Interviewer: The binder covers a helical face and a neighboring strand of a RelE/ParE family toxin from an unclassified Sphingomonas.

The target is MRLLWETKARNELRAILDYIGDRNVSAAARMEDAIFGTVEMVLRNPFMYRPGRVRGTREAVAHPNYVIVYKADDDTVTILAVLHARQRYP

The starting 87-residue minibinder is DLLNFSKEEKEEFILSQLSKLRKRQIERVKKVENEEEREKLIEEIIKDMRPYFERLVDRFFSDDPEMLKKLKEQVEKELKELEKEIR

Co-folded model of the target and the binder:
């Protein structure tokens, strides 16, 4: 399964880890592990997670406060966004 | 427009975050006046940052041994420079 990240999603991941790391590097490490651990689960079972707000997308909860928005086809998972759970989207 | 997370973009992601966190830790250490507390803070910073960045490198470059070696060496170099700067 191929993994791609939209530029927006990469920027969001960086911003989240920077925000947490400014306060507590160990907390940033745990969040990094949660987010990438969830991405690994999505790669194994890309159609297991709930539909997203945008047609053709899905949501995986990485942490109670953070959600991964992605799409999947036969051979590719594309990470579209990494959002705080209360953040509006689209 | 969709972008692949290229080798160059993965490298930049890691090094940019390392640079930002390095600057933050310098600022934290400068605020601590007690030398014994400052020394303990320095030890904590290095202890936390090393495995964090090594894991990031592993996740991004797990099947690229050349980049793994390059980036782990660079992370270690940057952490040694940080330690010298804040001691």
């Amino acid at each position: 399964m191929r993994l791609l990240w939209e530029t927006k999603a990469r920027n969001e991941l960086r911003a989240i880890l920077d925000y947490i790391g400014d306060r507590n590097v160990s907390a940033a490490a745990r969040m990094e592990d949660a987010i990438f651990g969830t991405v690994e689960m999505v790669l194994r079972n890309p159609f297991m997670y709930r539909p997203g707000r945008v047609r053709g997308t899905r949501e995986a909860v990485a942490h109670p406060n953070y959600v991964i928005v992605y799409k999947a086809d036969d051979d590719t998972v594309t990470i579209l966004a990494v959002l705080h759970a209360r953040q509006r989207y689209p | 427009d969709l972008l692949n997370f290229s080798k160059e973009e993965k490298e930049e992601f890691i090094l940019s975050q390392l640079s930002k966190l390095r600057k933050r830790q310098i600022e934290r250490v400068k605020k601590v006046e007690n030398e014994e507390e400052r020394e303990k803070l320095i030890e904590e910073i290095i202890k936390d940052m090393r495995p964090y960045f090594e894991r990031l490198v592993d996740r991004f470059f797990s099947d690229d041994p050349e980049m793994l070696k390059k980036l782990k060496e660079q992370v270690e170099k940057e952490l040694k420079e940080l330690e010298k700067e804040i001691r």

How do they meet?

Designer: The binder's opening loop lies by target L4 and W5, helix 1 runs from target R10 to D22, and helix 2 covers target V25 to E40. All structures and outcomes here are model predictions, with no binding measured.

Interviewer: Take the binder mutant Q17Y+K20E. Q17 grazes target L17 and D18, and K20 forms a salt bridge with D18.

Designer: Computed binding goes down, and the model cannot place the binder reliably. Glutamate may repel target D18, though the bulky tyrosine could also be responsible.

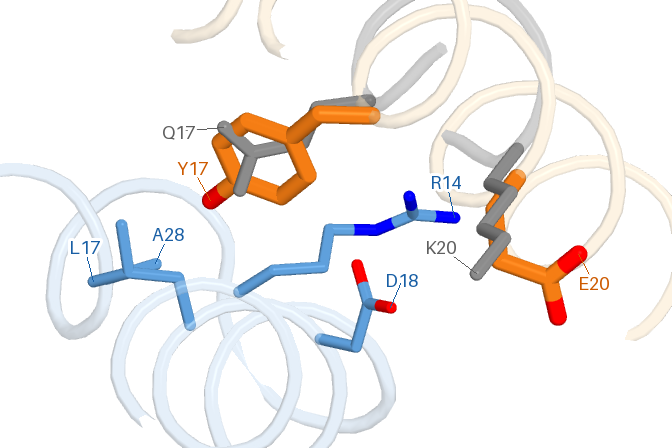
Q17Y+K20E near target R14, L17 and D18, with old side chains gray, new ones orange and target residues blue. Throughout, dashed lines are the polar contacts of just the one model drawn; the text goes by what most predictions agree on, which may be fewer bonds.

Interviewer: What about N4G+R24K? N4 rests against target L4, and R24 pairs with target D22.

Designer: Computed binding goes up, making this the current lead. G4 only brushes the target, and K24 touches D22 without the salt bridge. Those contacts don't explain the gain.

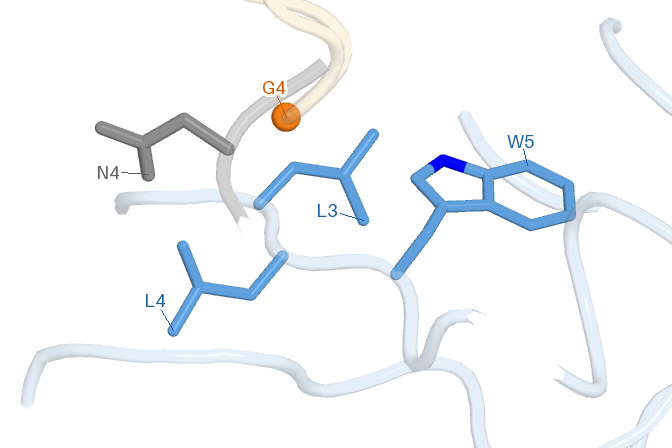
N4G beside target L3, L4 and W5, with the old binder overlaid on the new pose.

Interviewer: And K24E+Y52D? K24 meets target D22, while Y52 covers target V25, A28 and A29.

Designer: Computed binding drops sharply, with no dependable placement. Plausibly, E24 faces a like charge and D52 puts a charge on a nonpolar patch.

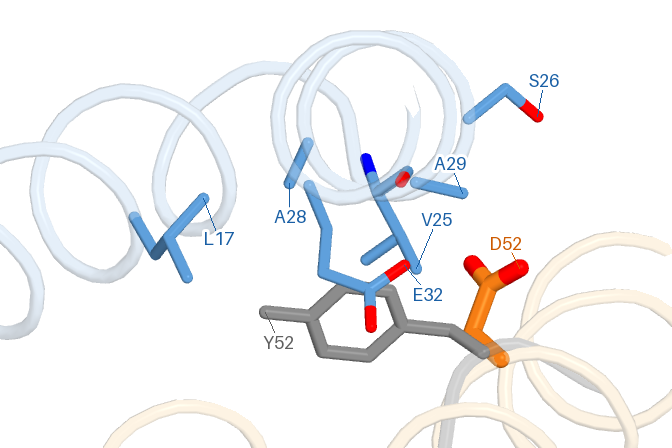
Y52D near target V25, A28 and A29, overlaid on the earlier pose.

Interviewer: In L3Q+E9D, the old L3 touches target F36 and makes a backbone hydrogen bond to W5. E9 pairs with target R10.

Designer: Computed binding holds about level, so the lead stays. Q3 loses both contacts, but D9 keeps the salt bridge, and a new backbone bond from G4 to target R10 may compensate.

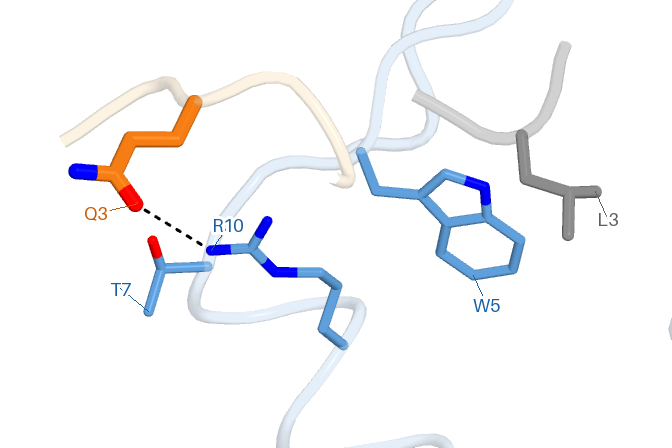
L3Q near target W5, T7 and R10, with the old binder overlaid on the new pose.

Interviewer: How does E9R+Y52L fare, replacing that partner of target R10 and the ring over target V25, A28 and A29?

Designer: There is a large fall in computed binding, and the pose is uncertain. R9 may repel target R10, or leucine may cover the patch poorly.

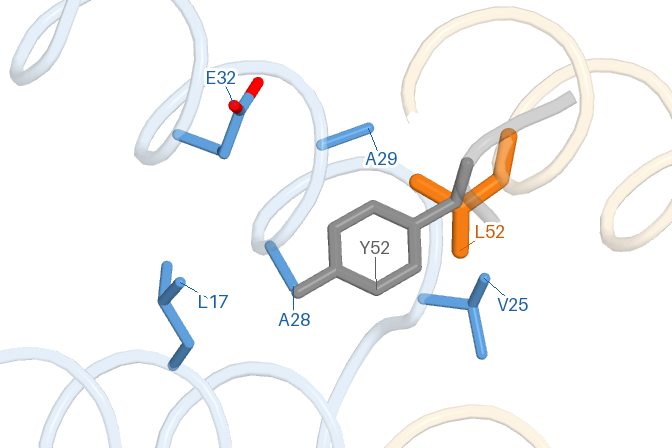
Y52L near target V25, A28 and A29.

Interviewer: K24L+M49I changes the residues touching target D22 and V25, respectively.

Designer: Computed binding goes far down, leaving no trustworthy arrangement. Leucine removes a positive charge beside an acid, and branched isoleucine may fit worse than flexible methionine.

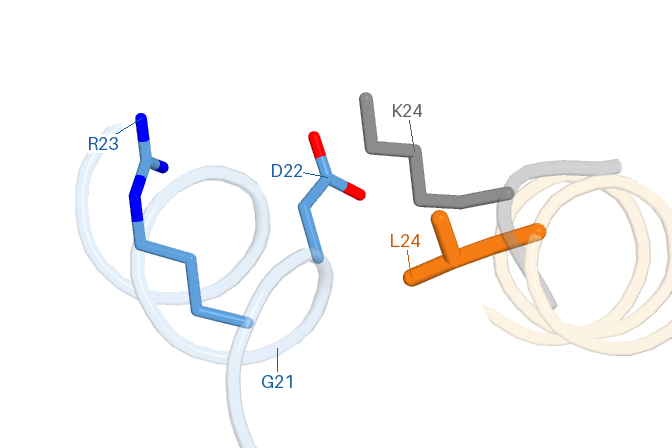
K24L beside target G21, D22 and R23.

Interviewer: Consider F13Y+L21F+R28K. F13 lies against target L13, R14 and L17, L21 against target G21, and R28 skims target D22 and R23.

Designer: Computed binding declines, and the docking is unresolved. The added hydroxyl or the ring at 21 might crowd the interface, but neither is tested alone.

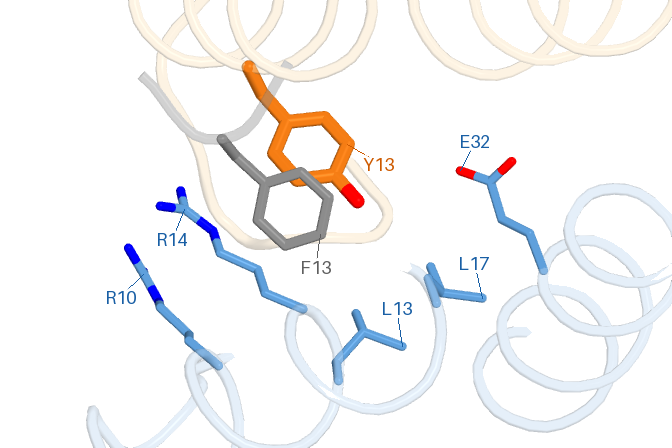
F13Y among target R10, L13, R14 and L17.

Interviewer: What of L3V+E9Q? L3 contacts target W5 and F36, and E9 has its salt bridge to target R10.

Designer: Computed binding climbs steeply, and this becomes the current lead. V3 keeps both contacts, and Q9 rests against R10, so that salt bridge appears dispensable. Binder L2 now reaches target E40, while R59 loses its bridge there. The loop may settle better, though the credit can't be divided.

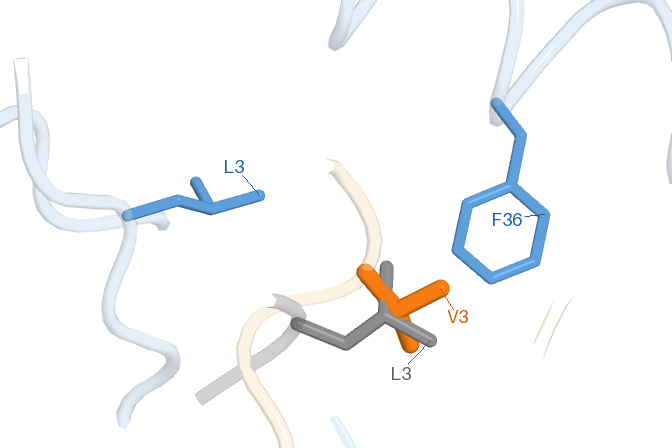
L3V near target L3 and F36.

Interviewer: Now F5A+L21M+R59Y. F5 touches target W5 and R10, and L21 target G21. R59 lies against target F36 and bridges to E32 and D33.

Designer: The computed loss of binding is large, with no credible pose. Removing both an aromatic contact and two salt bridges is probably costly.

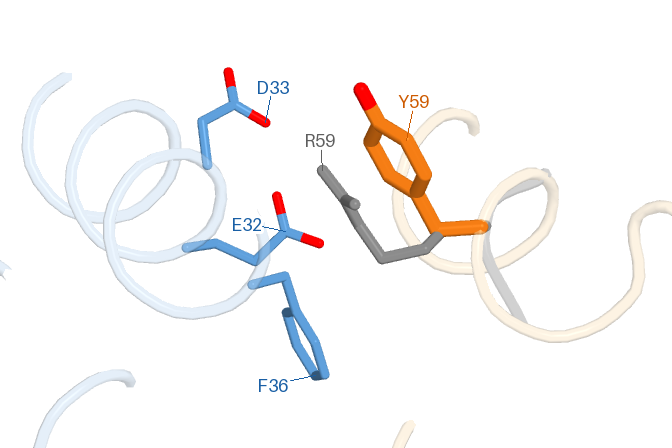
R59Y near target E32, D33 and F36, overlaid on the earlier pose.

Interviewer: And Q17L+L21R+R28K? Q17 lightly meets target L17 and D18, L21 covers target G21, and R28 grazes target D22 and R23.

Designer: Up goes computed binding, and all three join the lead. Binder L17 nestles against target R14, L17 and D18. R21 bridges to target D18, while R21 and K28 hydrogen-bond to the backbones of target L17 and D22, respectively. K24 also pairs with D18 as K20's bridge lapses. Added nonpolar contact and positive charge likely suit this stretch.

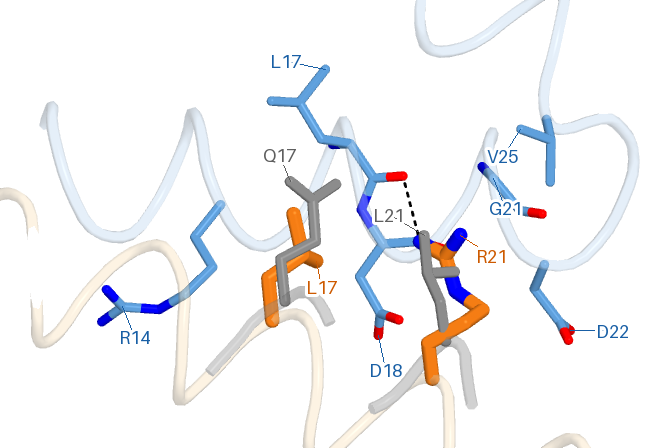
L21R and Q17L near target L17, D18, G21 and D22.

Interviewer: In S16K+L56M, S16 touches target R14, and L56 only just reaches target E32.

Designer: Computed binding rises, giving a new lead. K16 lies against R14 despite their like charges, M56 brushes target L17 and E32, and binder E12 loses its bridge to R14. The contacts offer no clear explanation.

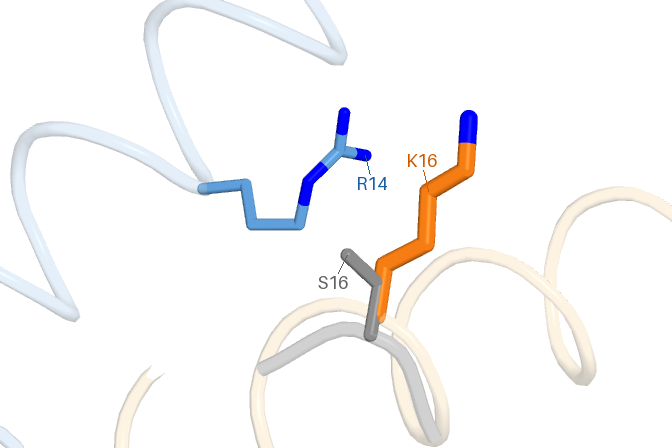
S16K beside target R14.

Interviewer: What happens with I14V+R21L? I14 has no steady target contact, whereas R21 bridges to target D18 and bonds to G21's backbone.

Designer: Computed binding goes down. L21 still touches both residues but loses the polar bonds, and binder K20 sits near the like charge of target R14. V14 stays off the interface, though it could loosen the binder's own packing.

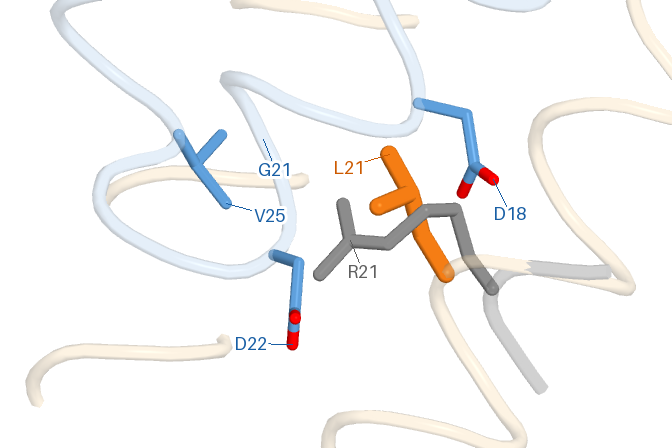
R21L near target D18, G21 and D22.

Interviewer: Then K7R+Y52F? K7 makes no lasting target contact, and Y52 covers target V25, A28 and A29.

Designer: Computed binding is essentially unchanged, as is the lead. R7 stays clear of the target and F52 covers the same patch, suggesting that the ring matters more than its hydroxyl.

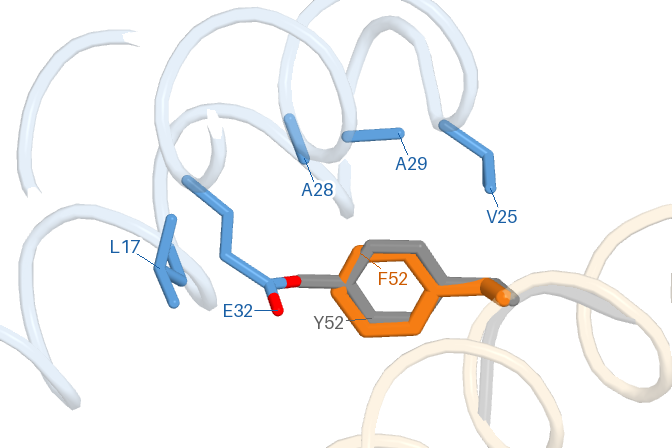
Y52F near target V25, A28 and A29.

Interviewer: Take V3K+F13W. V3 contacts target W5 and F36, and F13 sits against target L13, R14 and L17.

Designer: Computed binding plunges, and the model finds no convincing fit. Tryptophan may be too large, or lysine ill suited beside target F36.

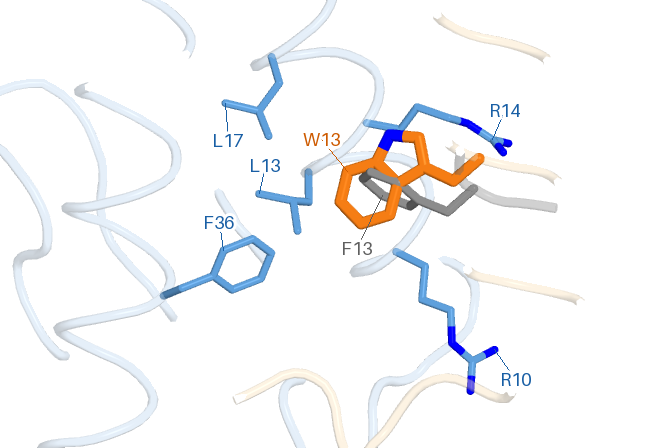
F13W among target L13, R14, L17 and F36.

Interviewer: How about K20S+R21L? Both old residues touch target D18, and R21 also bonds to target G21.

Designer: Computed binding stays about the same, so the lead stands. S20 hydrogen-bonds to D18, and L21 touches D18, G21 and D22. R21 thus seems replaceable: serine may compensate here, or I14V may have caused the earlier decline.

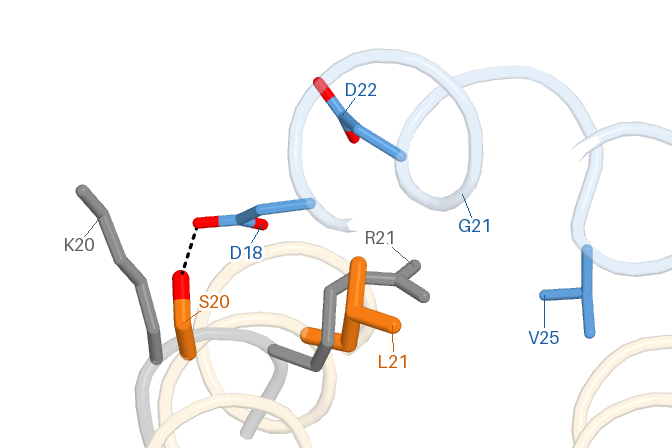
R21L and K20S near target D18, G21 and D22.

Interviewer: And F13N+R55Q? F13 meets target L13, R14 and L17, and R55 pairs with target D33.

Designer: Computed binding falls a long way, with the binder's position in doubt. Losing the ring, the salt bridge or both could account for it.

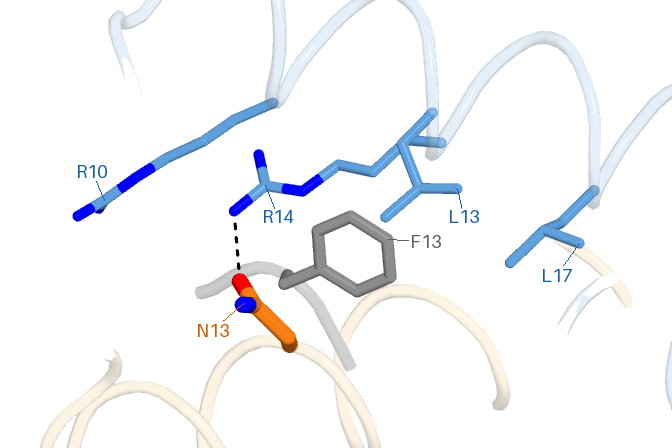
F13N among target R10, L13, R14 and L17.

Interviewer: Which design comes out best?

Designer: The one carrying L3V+N4G+E9Q+S16K+Q17L+L21R+R24K+R28K+L56M. Its computed binding is far above the start's, and its interface is confidently predicted.

Its sequence is DLVGFSKEQKEEFILKLLSKRRKKQIEKVKKVENEEEREKLIEEIIKDMRPYFERMVDRFFSDDPEMLKKLKEQVEKELKELEKEIR

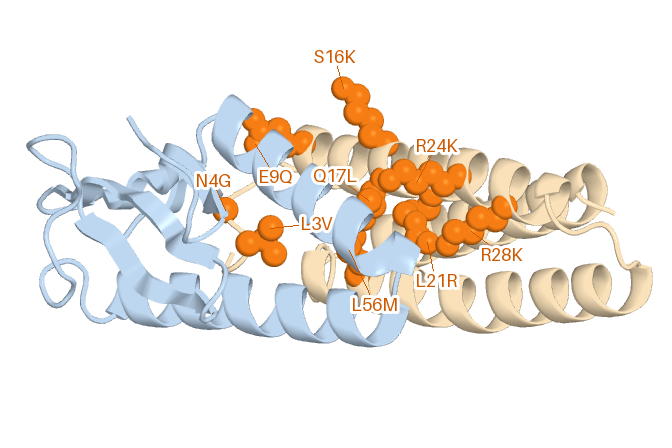
The final complex, with the target pale blue, the binder pale orange and changed side chains as orange spheres.

Interviewer: So what does this target want?

Designer: The predictions favor nonpolar contacts flanked by positive charges. On the binder, that means valine at 3 by target F36, phenylalanine at 5 by target W5, phenylalanine at 13 and leucine at 17 around target L17, and tyrosine or phenylalanine at 52 over target V25, A28 and A29. Basic residues at 21, 24 and 28 suit target D18 and D22, although 21 tolerates leucine alongside S20. Arginines at 55 and 59 suit target E32 and D33, and neutral glutamine at 9 serves beside target R10.

The predictions discourage acids at 20 and 24, losing the ring at 52, and replacing F13. Since every mutant combines mutations, these preferences remain inferences.